# Tuning a helical minibinder against archease

A phenylalanine projects from an acid-rich helix of archease from Methanolobus, at the heart of a site that also takes in neighbouring strands and loops. An 81-residue minibinder was modelled against this surface.

Target sequence: MSSEMDIDYEYLEHTADVRFRAYGKSLEQAFENAALAMLNVMVETSSVNNSLSVNIELTSFDLDSLLFEWLSEILFVFEVDELVFGRIEVNKITVDEDNEQCSLEATLYGESIDLSVHVFDTEVKAATYNDMRIENSDAGWMIQATVDT

Starting binder: DKMLEEMEKLLAENKALIAEQKDNPEVRAILRQLFEIRQRLAIVEYKSPGASEAERKELEAEFKELKRLFNIMVEKVKAAQ

Predicted complex (target, then binder):
Amino acid sequence: MSSEMDIDYEYLEHTADVRFRAYGKSLEQAFENAALAMLNVMVETSSVNNSLSVNIELTSFDLDSLLFEWLSEILFVFEVDELVFGRIEVNKITVDEDNEQCSLEATLYGESIDLSVHVFDTEVKAATYNDMRIENSDAGWMIQATVDT
Amino acid sequence: DKMLEEMEKLLAENKALIAEQKDNPEVRAILRQLFEIRQRLAIVEYKSPGASEAERKELEAEFKELKRLFNIMVEKVKAAQ
Repeated sequence: MSSEMDIDYEYLEHTADVRFRAYGKSLEQAFENAALAMLNVMVETSSVNNSLSVNIELTSFDLDSLLFEWLSEILFVFEVDELVFGRIEVNKITVDEDNEQCSLEATLYGESIDLSVHVFDTEVKAATYNDMRIENSDAGWMIQATVDT
Repeated sequence: DKMLEEMEKLLAENKALIAEQKDNPEVRAILRQLFEIRQRLAIVEYKSPGASEAERKELEAEFKELKRLFNIMVEKVKAAQ
């Protein structure tokens, strides 16, 4: 552990991304929990006062793209509107595979970011498609996603 | 990645203006475009180098232009105050 003073330099391995799996009995619940998983990389969501809400409506051409846009929109609102969320409610996901159209309606509950109250850990810079999986089984839905940190 | 660092620096240097102007449609549109470049760059970094080269060059050109537009918008906002 600690005798690094005998070398002129070394390269340190560090991870620039985080991978998670989120689960739900419904597709909507899996999307909710994917959002919470990503947010909990940055902040303890249970510490957030859910005094305001933001509505989100998204349309994309398939579920993978919808998931990507879902996570990305949350990051946009977090960064630009300076809001943090403690509760995620995905009200409805509609899948129309014949027309290559998926939509999502959701409500995010949270508050304005206050650095004297909220303790932030790891910054999430972007959602990615890397190793993305959306799967349904008898046990329910599973979403695997990777975010760039 | 150098482009990501430049973008983060640009946003950090203008944090107060961004917070003040987040509901301004012109400012918000530019911020959305910067955010989209960052997302596309993150995706490109997971691709093989050969498959991503053209897209990286396109993103560099887009970021250069958008940075120029962002700085013009910042000056317009400051002049209006």

Every structure and every verdict on binding here was computed, not measured.

The binder's second helix made most of the starting contacts, many of them around that phenylalanine, the target's Phe76. Each mutant was built on the best design so far, initially the starting binder, and compared with it. All mutations are in the binder.

## 1. Y46F

The Y46F mutant's affinity was estimated to be close to that of the starting design. On the second helix, Tyr46 had hydrogen-bonded to the target's Asp17 and rested against Thr128 and Asn130. Phenylalanine, lacking the hydroxyl, lost Asp17 but kept the other contacts, so the hydrogen bond appeared dispensable here. The starting design was retained.

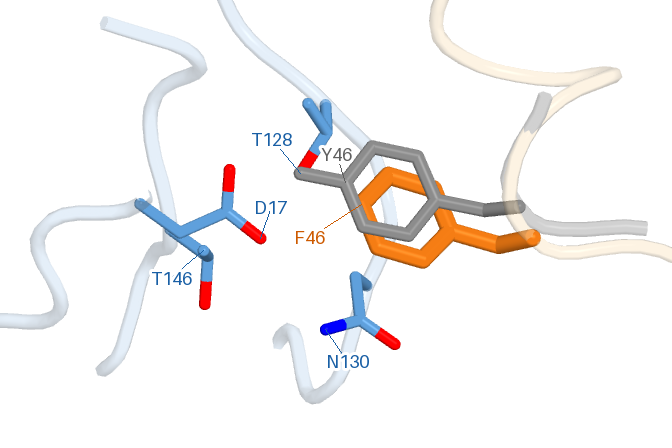
Y46F near the target's Asp17, Thr128 and Asn130, with the old side chain gray, the new one orange and target residues blue. The close-ups each come from a single predicted structure, whose polar contacts are dashed; a bond that most other predictions lack is treated as absent in the text.

## 2. L4M

Predicted binding after L4M was about the same. Neither leucine nor methionine at this first-helix position touched the target consistently, which probably explains the indifference. Although Tyr46 stopped leaning on the target's Asp17, the outcome did not shift, and the mutation was not kept.

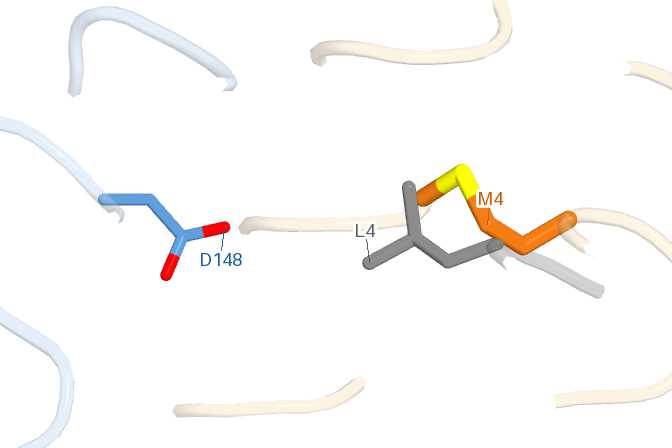
L4M, with the target's Asp148.

## 3. R32V

With R32V, the complex was expected to be less stable. Arg32, on the second helix, had formed a salt bridge with the target's Glu73 while lying against Phe76. Valine is short and uncharged, so it presumably could do neither job, though the mutant could not be placed reliably on the target.

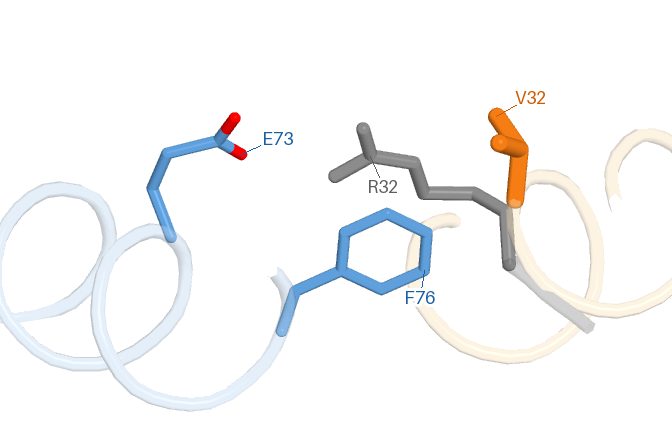
R32V beside the target's Glu73 and Phe76.

## 4. A42K/Y46I

With A42K/Y46I, predicted binding was comparable. Ala42 had sat against the target's Asp148, whereas the longer lysine hydrogen-bonded to the backbone of Lys125. Ile46 lost the bond to Asp17 and only grazed Thr128 and Asn130, and the binder's Phe35 traded Ser72 for Glu79. Gains and losses may have cancelled, and the starting design stayed.

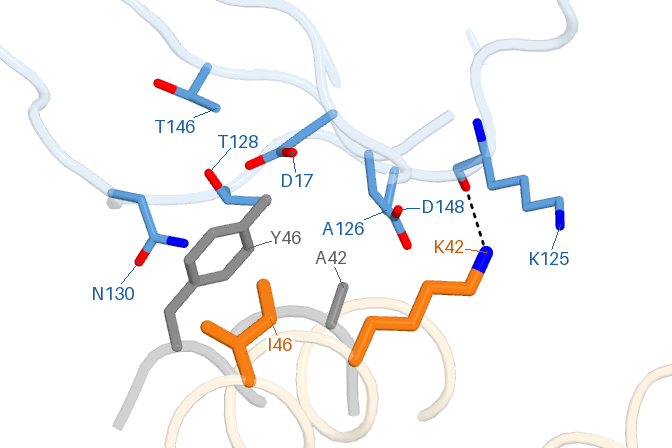
A42K/Y46I among the target's Asp17, Lys125, Thr128, Asn130 and Asp148.

## 5. E8Y

The estimated affinity of E8Y was near that of the best design so far. Glu8, on the first helix, had paired with the target's Lys125 but also lay near the like-charged Glu123. Tyrosine rested against Lys125 instead. Giving up an attraction along with a repulsion was plausibly an even trade, and it was not adopted.

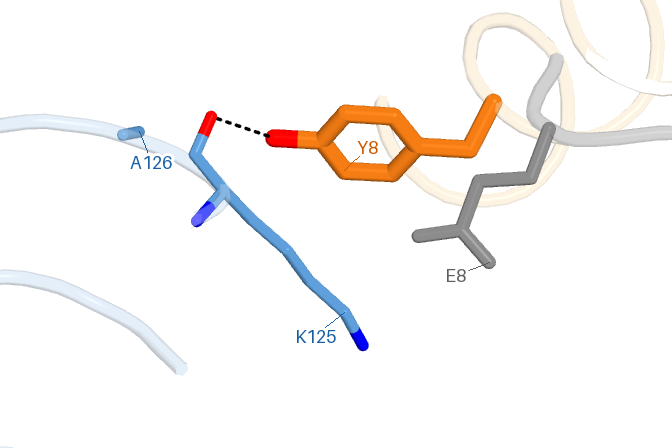
E8Y near the target's Lys125 and Ala126.

## 6. R32L/R38Y

Binding after R32L/R38Y was predicted to be weaker. Arg32 lost the charge that had paired with the target's Glu73. Arg38, further along the same helix, had bridged to Glu79 and hydrogen-bonded to the Lys125 backbone. No dependable binding arrangement emerged. Removing positive charge from opposite an acidic surface was a likely cause, but the mutations' shares could not be separated.

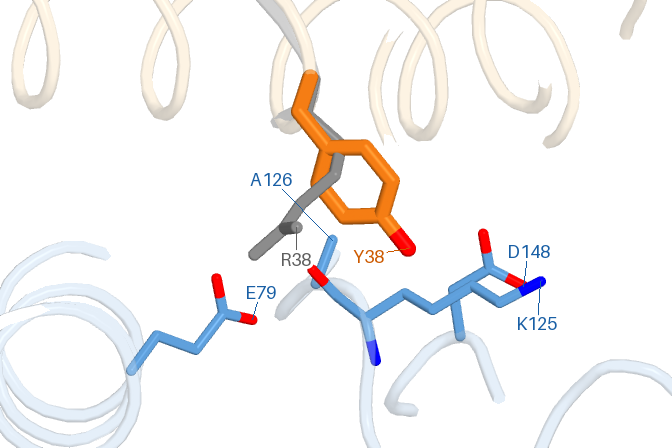
R38Y near the target's Glu79 and Lys125, with the mutant overlaid on the earlier design's pose.

## 7. R32E

Once the binder carried R32E, the modelled complex was less stable. The mutation put a negative charge where arginine had met the target's Glu73. Repulsion may have added to the loss of the salt bridge, although the mutant's position was too uncertain to show it.

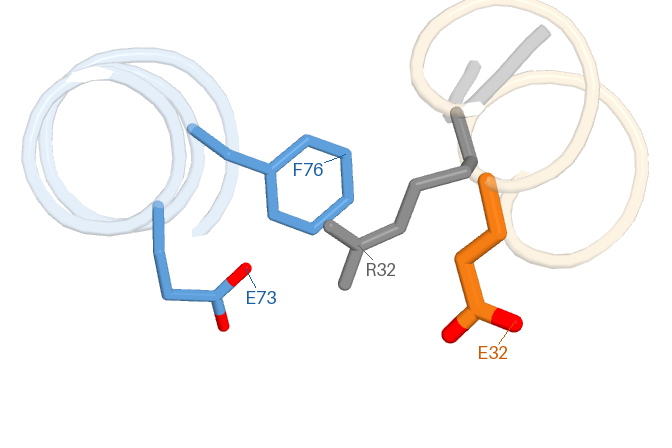
R32E with the target's Glu73 and Phe76.

## 8. R28S/F35I

With R28S/F35I, binding was likely to be poorer. Both positions lie on the second helix: Arg28 had touched the target's Phe76 and paired with Asp81, while Phe35 had covered Ser72, Leu75 and Phe76. The smaller replacements probably left this patch less well covered, but the model offered no trustworthy placement, and neither could be blamed alone.

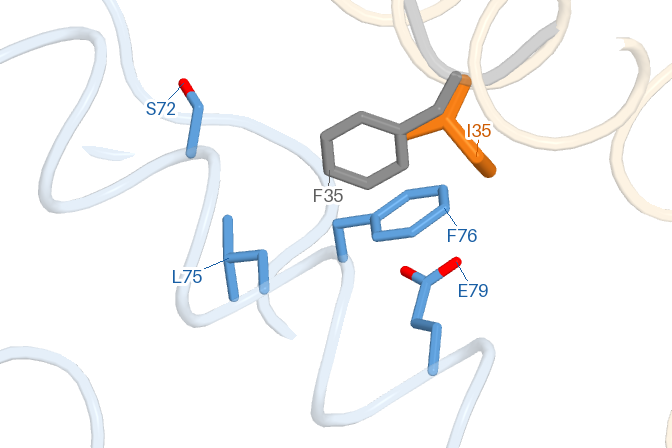
F35I near the target's Ser72, Leu75 and Phe76, with the mutant superimposed on the earlier design's pose.

## 9. A42V/I43E

The affinity of A42V/I43E was estimated to be far higher than that of the best design so far. Val42 kept alanine's contact with the target's Asp148 and also reached Ala126. Ile43 had lain against Phe68 and Tyr129, whereas Glu43 found no lasting partner. Elsewhere, the binder's Phe35 left Ser72, and Tyr46 no longer pressed against Asp17.

Valine may have filled a small gap, and glutamate may have suited a partly exposed position, but neither was tested alone. Both were carried forward.

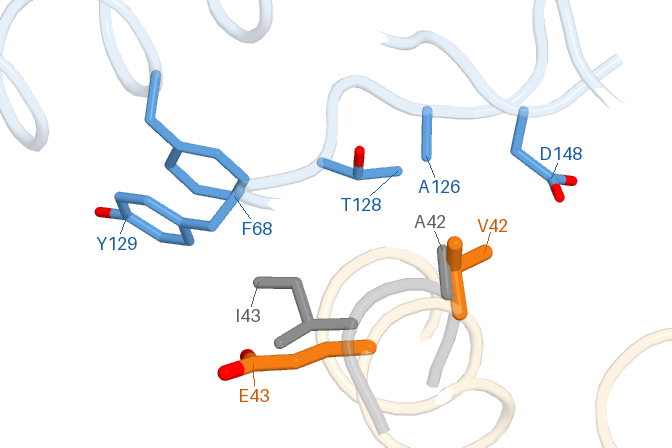
A42V/I43E among the target's Phe68, Ala126, Tyr129 and Asp148.

## 10. F35A/R38Y

Computed binding after F35A/R38Y was far weaker. Phe35 had been lying across the target's Leu75, Phe76 and Glu79, and Arg38 had held Glu79 and the Lys125 backbone. The mutant found no convincing way to sit on the target. Losing a large nonpolar surface together with a salt bridge could account for that, in unknown proportions.

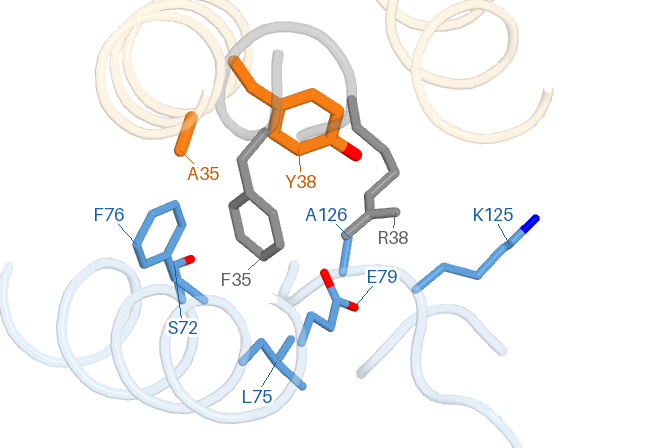
F35A/R38Y facing the target's Leu75, Phe76, Glu79 and Lys125.

## 11. L17F/Q21F

With L17F/Q21F, the complex was expected to be more stable. Neither first-helix position made steady contact with the target before or after, but the binder's Lys22, in the adjoining loop, now rested on the target's Val80. The rings may have altered the binder's own packing, though the contacts did not establish a cause. Both mutations were kept.

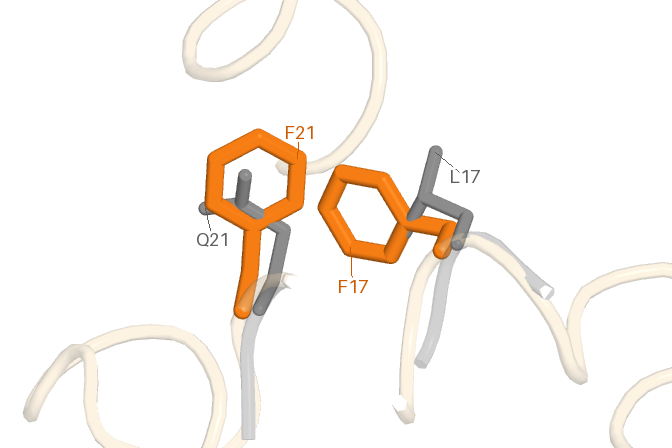
L17F/Q21F, with no target residue close enough to be drawn.

## 12. Q39E

With Q39E, binding was likely to be better. Like the glutamine before it, this second-helix glutamate lay against the target's Phe68 and hydrogen-bonded to Ser72. A carboxylate can be a stronger acceptor for a serine hydroxyl, and the binder's Lys15 also gained a salt bridge to the target's Glu82. Either might have helped. This mutant became the best design so far.

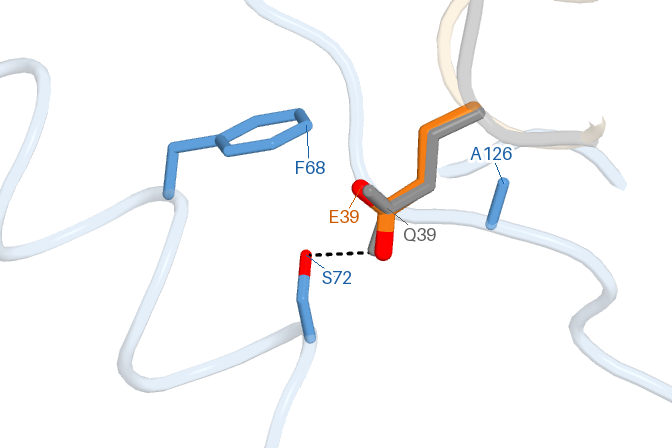
Q39E beside the target's Phe68 and Ser72.

## 13. L11R/F35L

The estimated affinity of L11R/F35L fell far below that of the best design so far. Leu11, on the first helix, had only brushed the target's Glu79, and arginine found no regular partner. Phe35 had spanned Phe76, Glu79 and Val80, but leucine reached only Phe76. The Lys15 bridge to Glu82 also disappeared. Reduced coverage was a plausible cause, although Arg11 may have contributed.

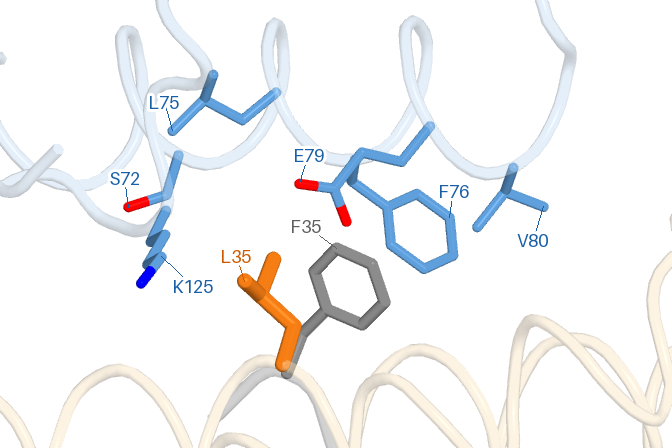
F35L near the target's Phe76, Glu79 and Val80.

## 14. E43I/Y46F

Binding after E43I/Y46F was predicted to be much weaker. Glu43 had by now settled against the target's Tyr129, a contact the restored isoleucine did not hold. Phe46 lost the hydrogen bond to Asp17 and the packing on Thr128, only skimming Asp17, Asn130 and Asp148. Y46F had been neutral earlier, which cast suspicion on E43I, but the changed background could also have made the hydroxyl matter more.

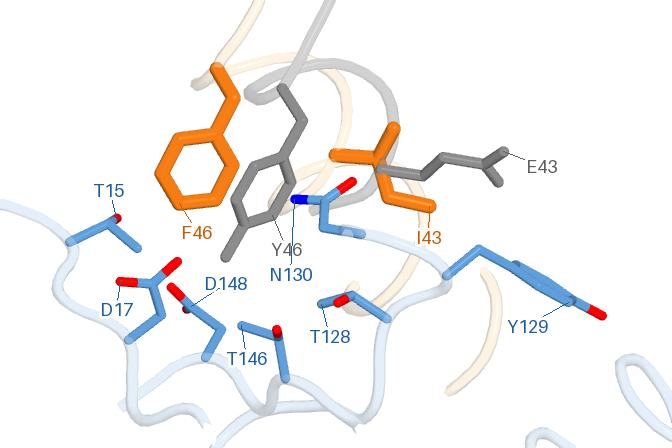
E43I/Y46F among the target's Asp17, Thr128, Tyr129, Asn130 and Asp148.

## 15. R32F

Given R32F, the modelled complex was far less stable. Phenylalanine kept arginine's contact with the target's Phe76 but could not pair with Glu73. The salt bridges from the binder's Lys15 to Glu82 and Lys22 to Asp81 also vanished. Packing alone seemed insufficient here, which, with the valine and glutamate results, pointed to a need for positive charge.

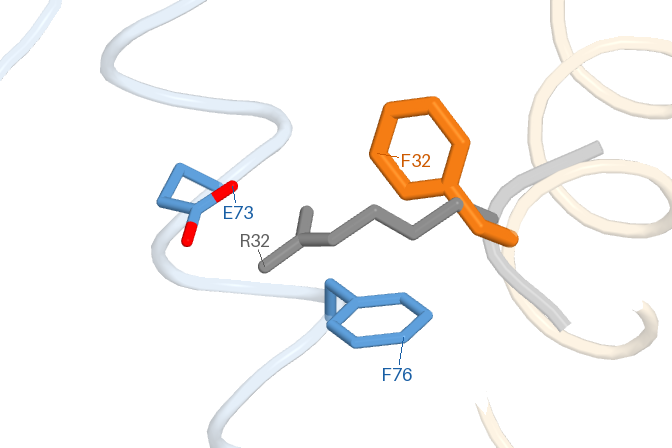
R32F against the target's Glu73 and Phe76.

## 16. R32D/E45A

With R32D/E45A, binding was likely to be far poorer, and the binder's placement was unreliable. Alanine removed the second-helix charge of Glu45 from beside the target's like-charged Asp148, while aspartate replaced Glu73's partner with a short acid. Earlier mutants made R32D the likelier cause, leaving the effect of E45A unknown.

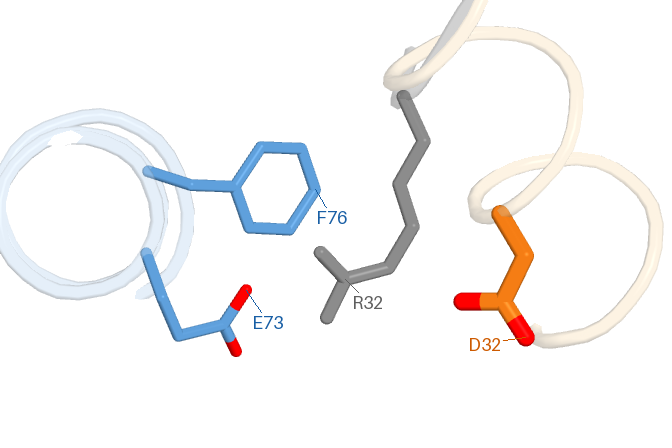
R32D near the target's Glu73 and Phe76, with the mutant laid over the earlier design's pose.

## 17. R38Y

The affinity of R38Y was estimated to be much lower than that of the best design so far. Tyrosine leaned on the target's Lys125 but replaced neither arginine's backbone hydrogen bond nor its salt bridge to Glu79. The binder's Phe35 also slid from Glu79 and Val80 toward Ser72 and Leu75. This mutation alone was enough for a large predicted loss, suggesting that Arg38 helped hold the helix in position.

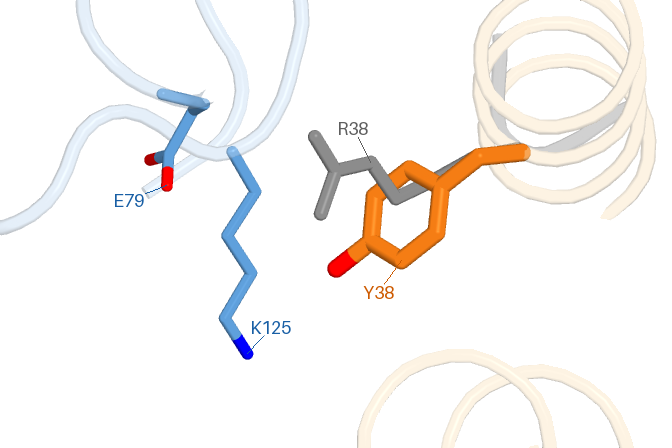
R38Y beside the target's Glu79 and Lys125.

## What this target wants from a binder

The best design overall was mutant 12, carrying L17F/Q21F/Q39E/A42V/I43E. Its interface was modelled with confidence, and its predicted binding was far better than that of the starting design.

Final binder: DKMLEEMEKLLAENKAFIAEFKDNPEVRAILRQLFEIRERLVEVEYKSPGASEAERKELEAEFKELKRLFNIMVEKVKAAQ

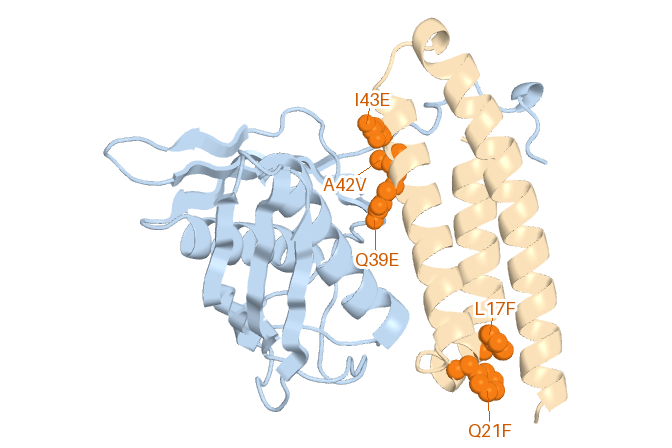
The final complex, with the target pale blue, the binder pale orange and side chains that differ from the start as orange spheres.

The predictions favored long, positive side chains facing the target's acids. The clearest cases were the binder's Arg32, at Glu73 and Phe76, and Arg38, at Glu79 and the Lys125 backbone. Arg28 and Lys22 also paired with Asp81, and Lys15 with Glu82, though their separate worth was untested. Between the arginines, a broad aromatic ring appeared to suit position 35, as every mutant that shrank it fared worse, albeit always with a second mutation.

Further along the helix, the models preferred glutamate at 39, by the target's Ser72, and the combination of a compact valine at 42 with glutamate at 43. Tyrosine remained the safer choice at 46. Phenylalanines at 17 and 21 helped as a pair without touching the target, while positions 4 and 8 tolerated the changes tried. The predictions argued most consistently against trading Arg32 or Arg38 for an uncharged residue, placing an acid at 32, or reducing the side chain at 35.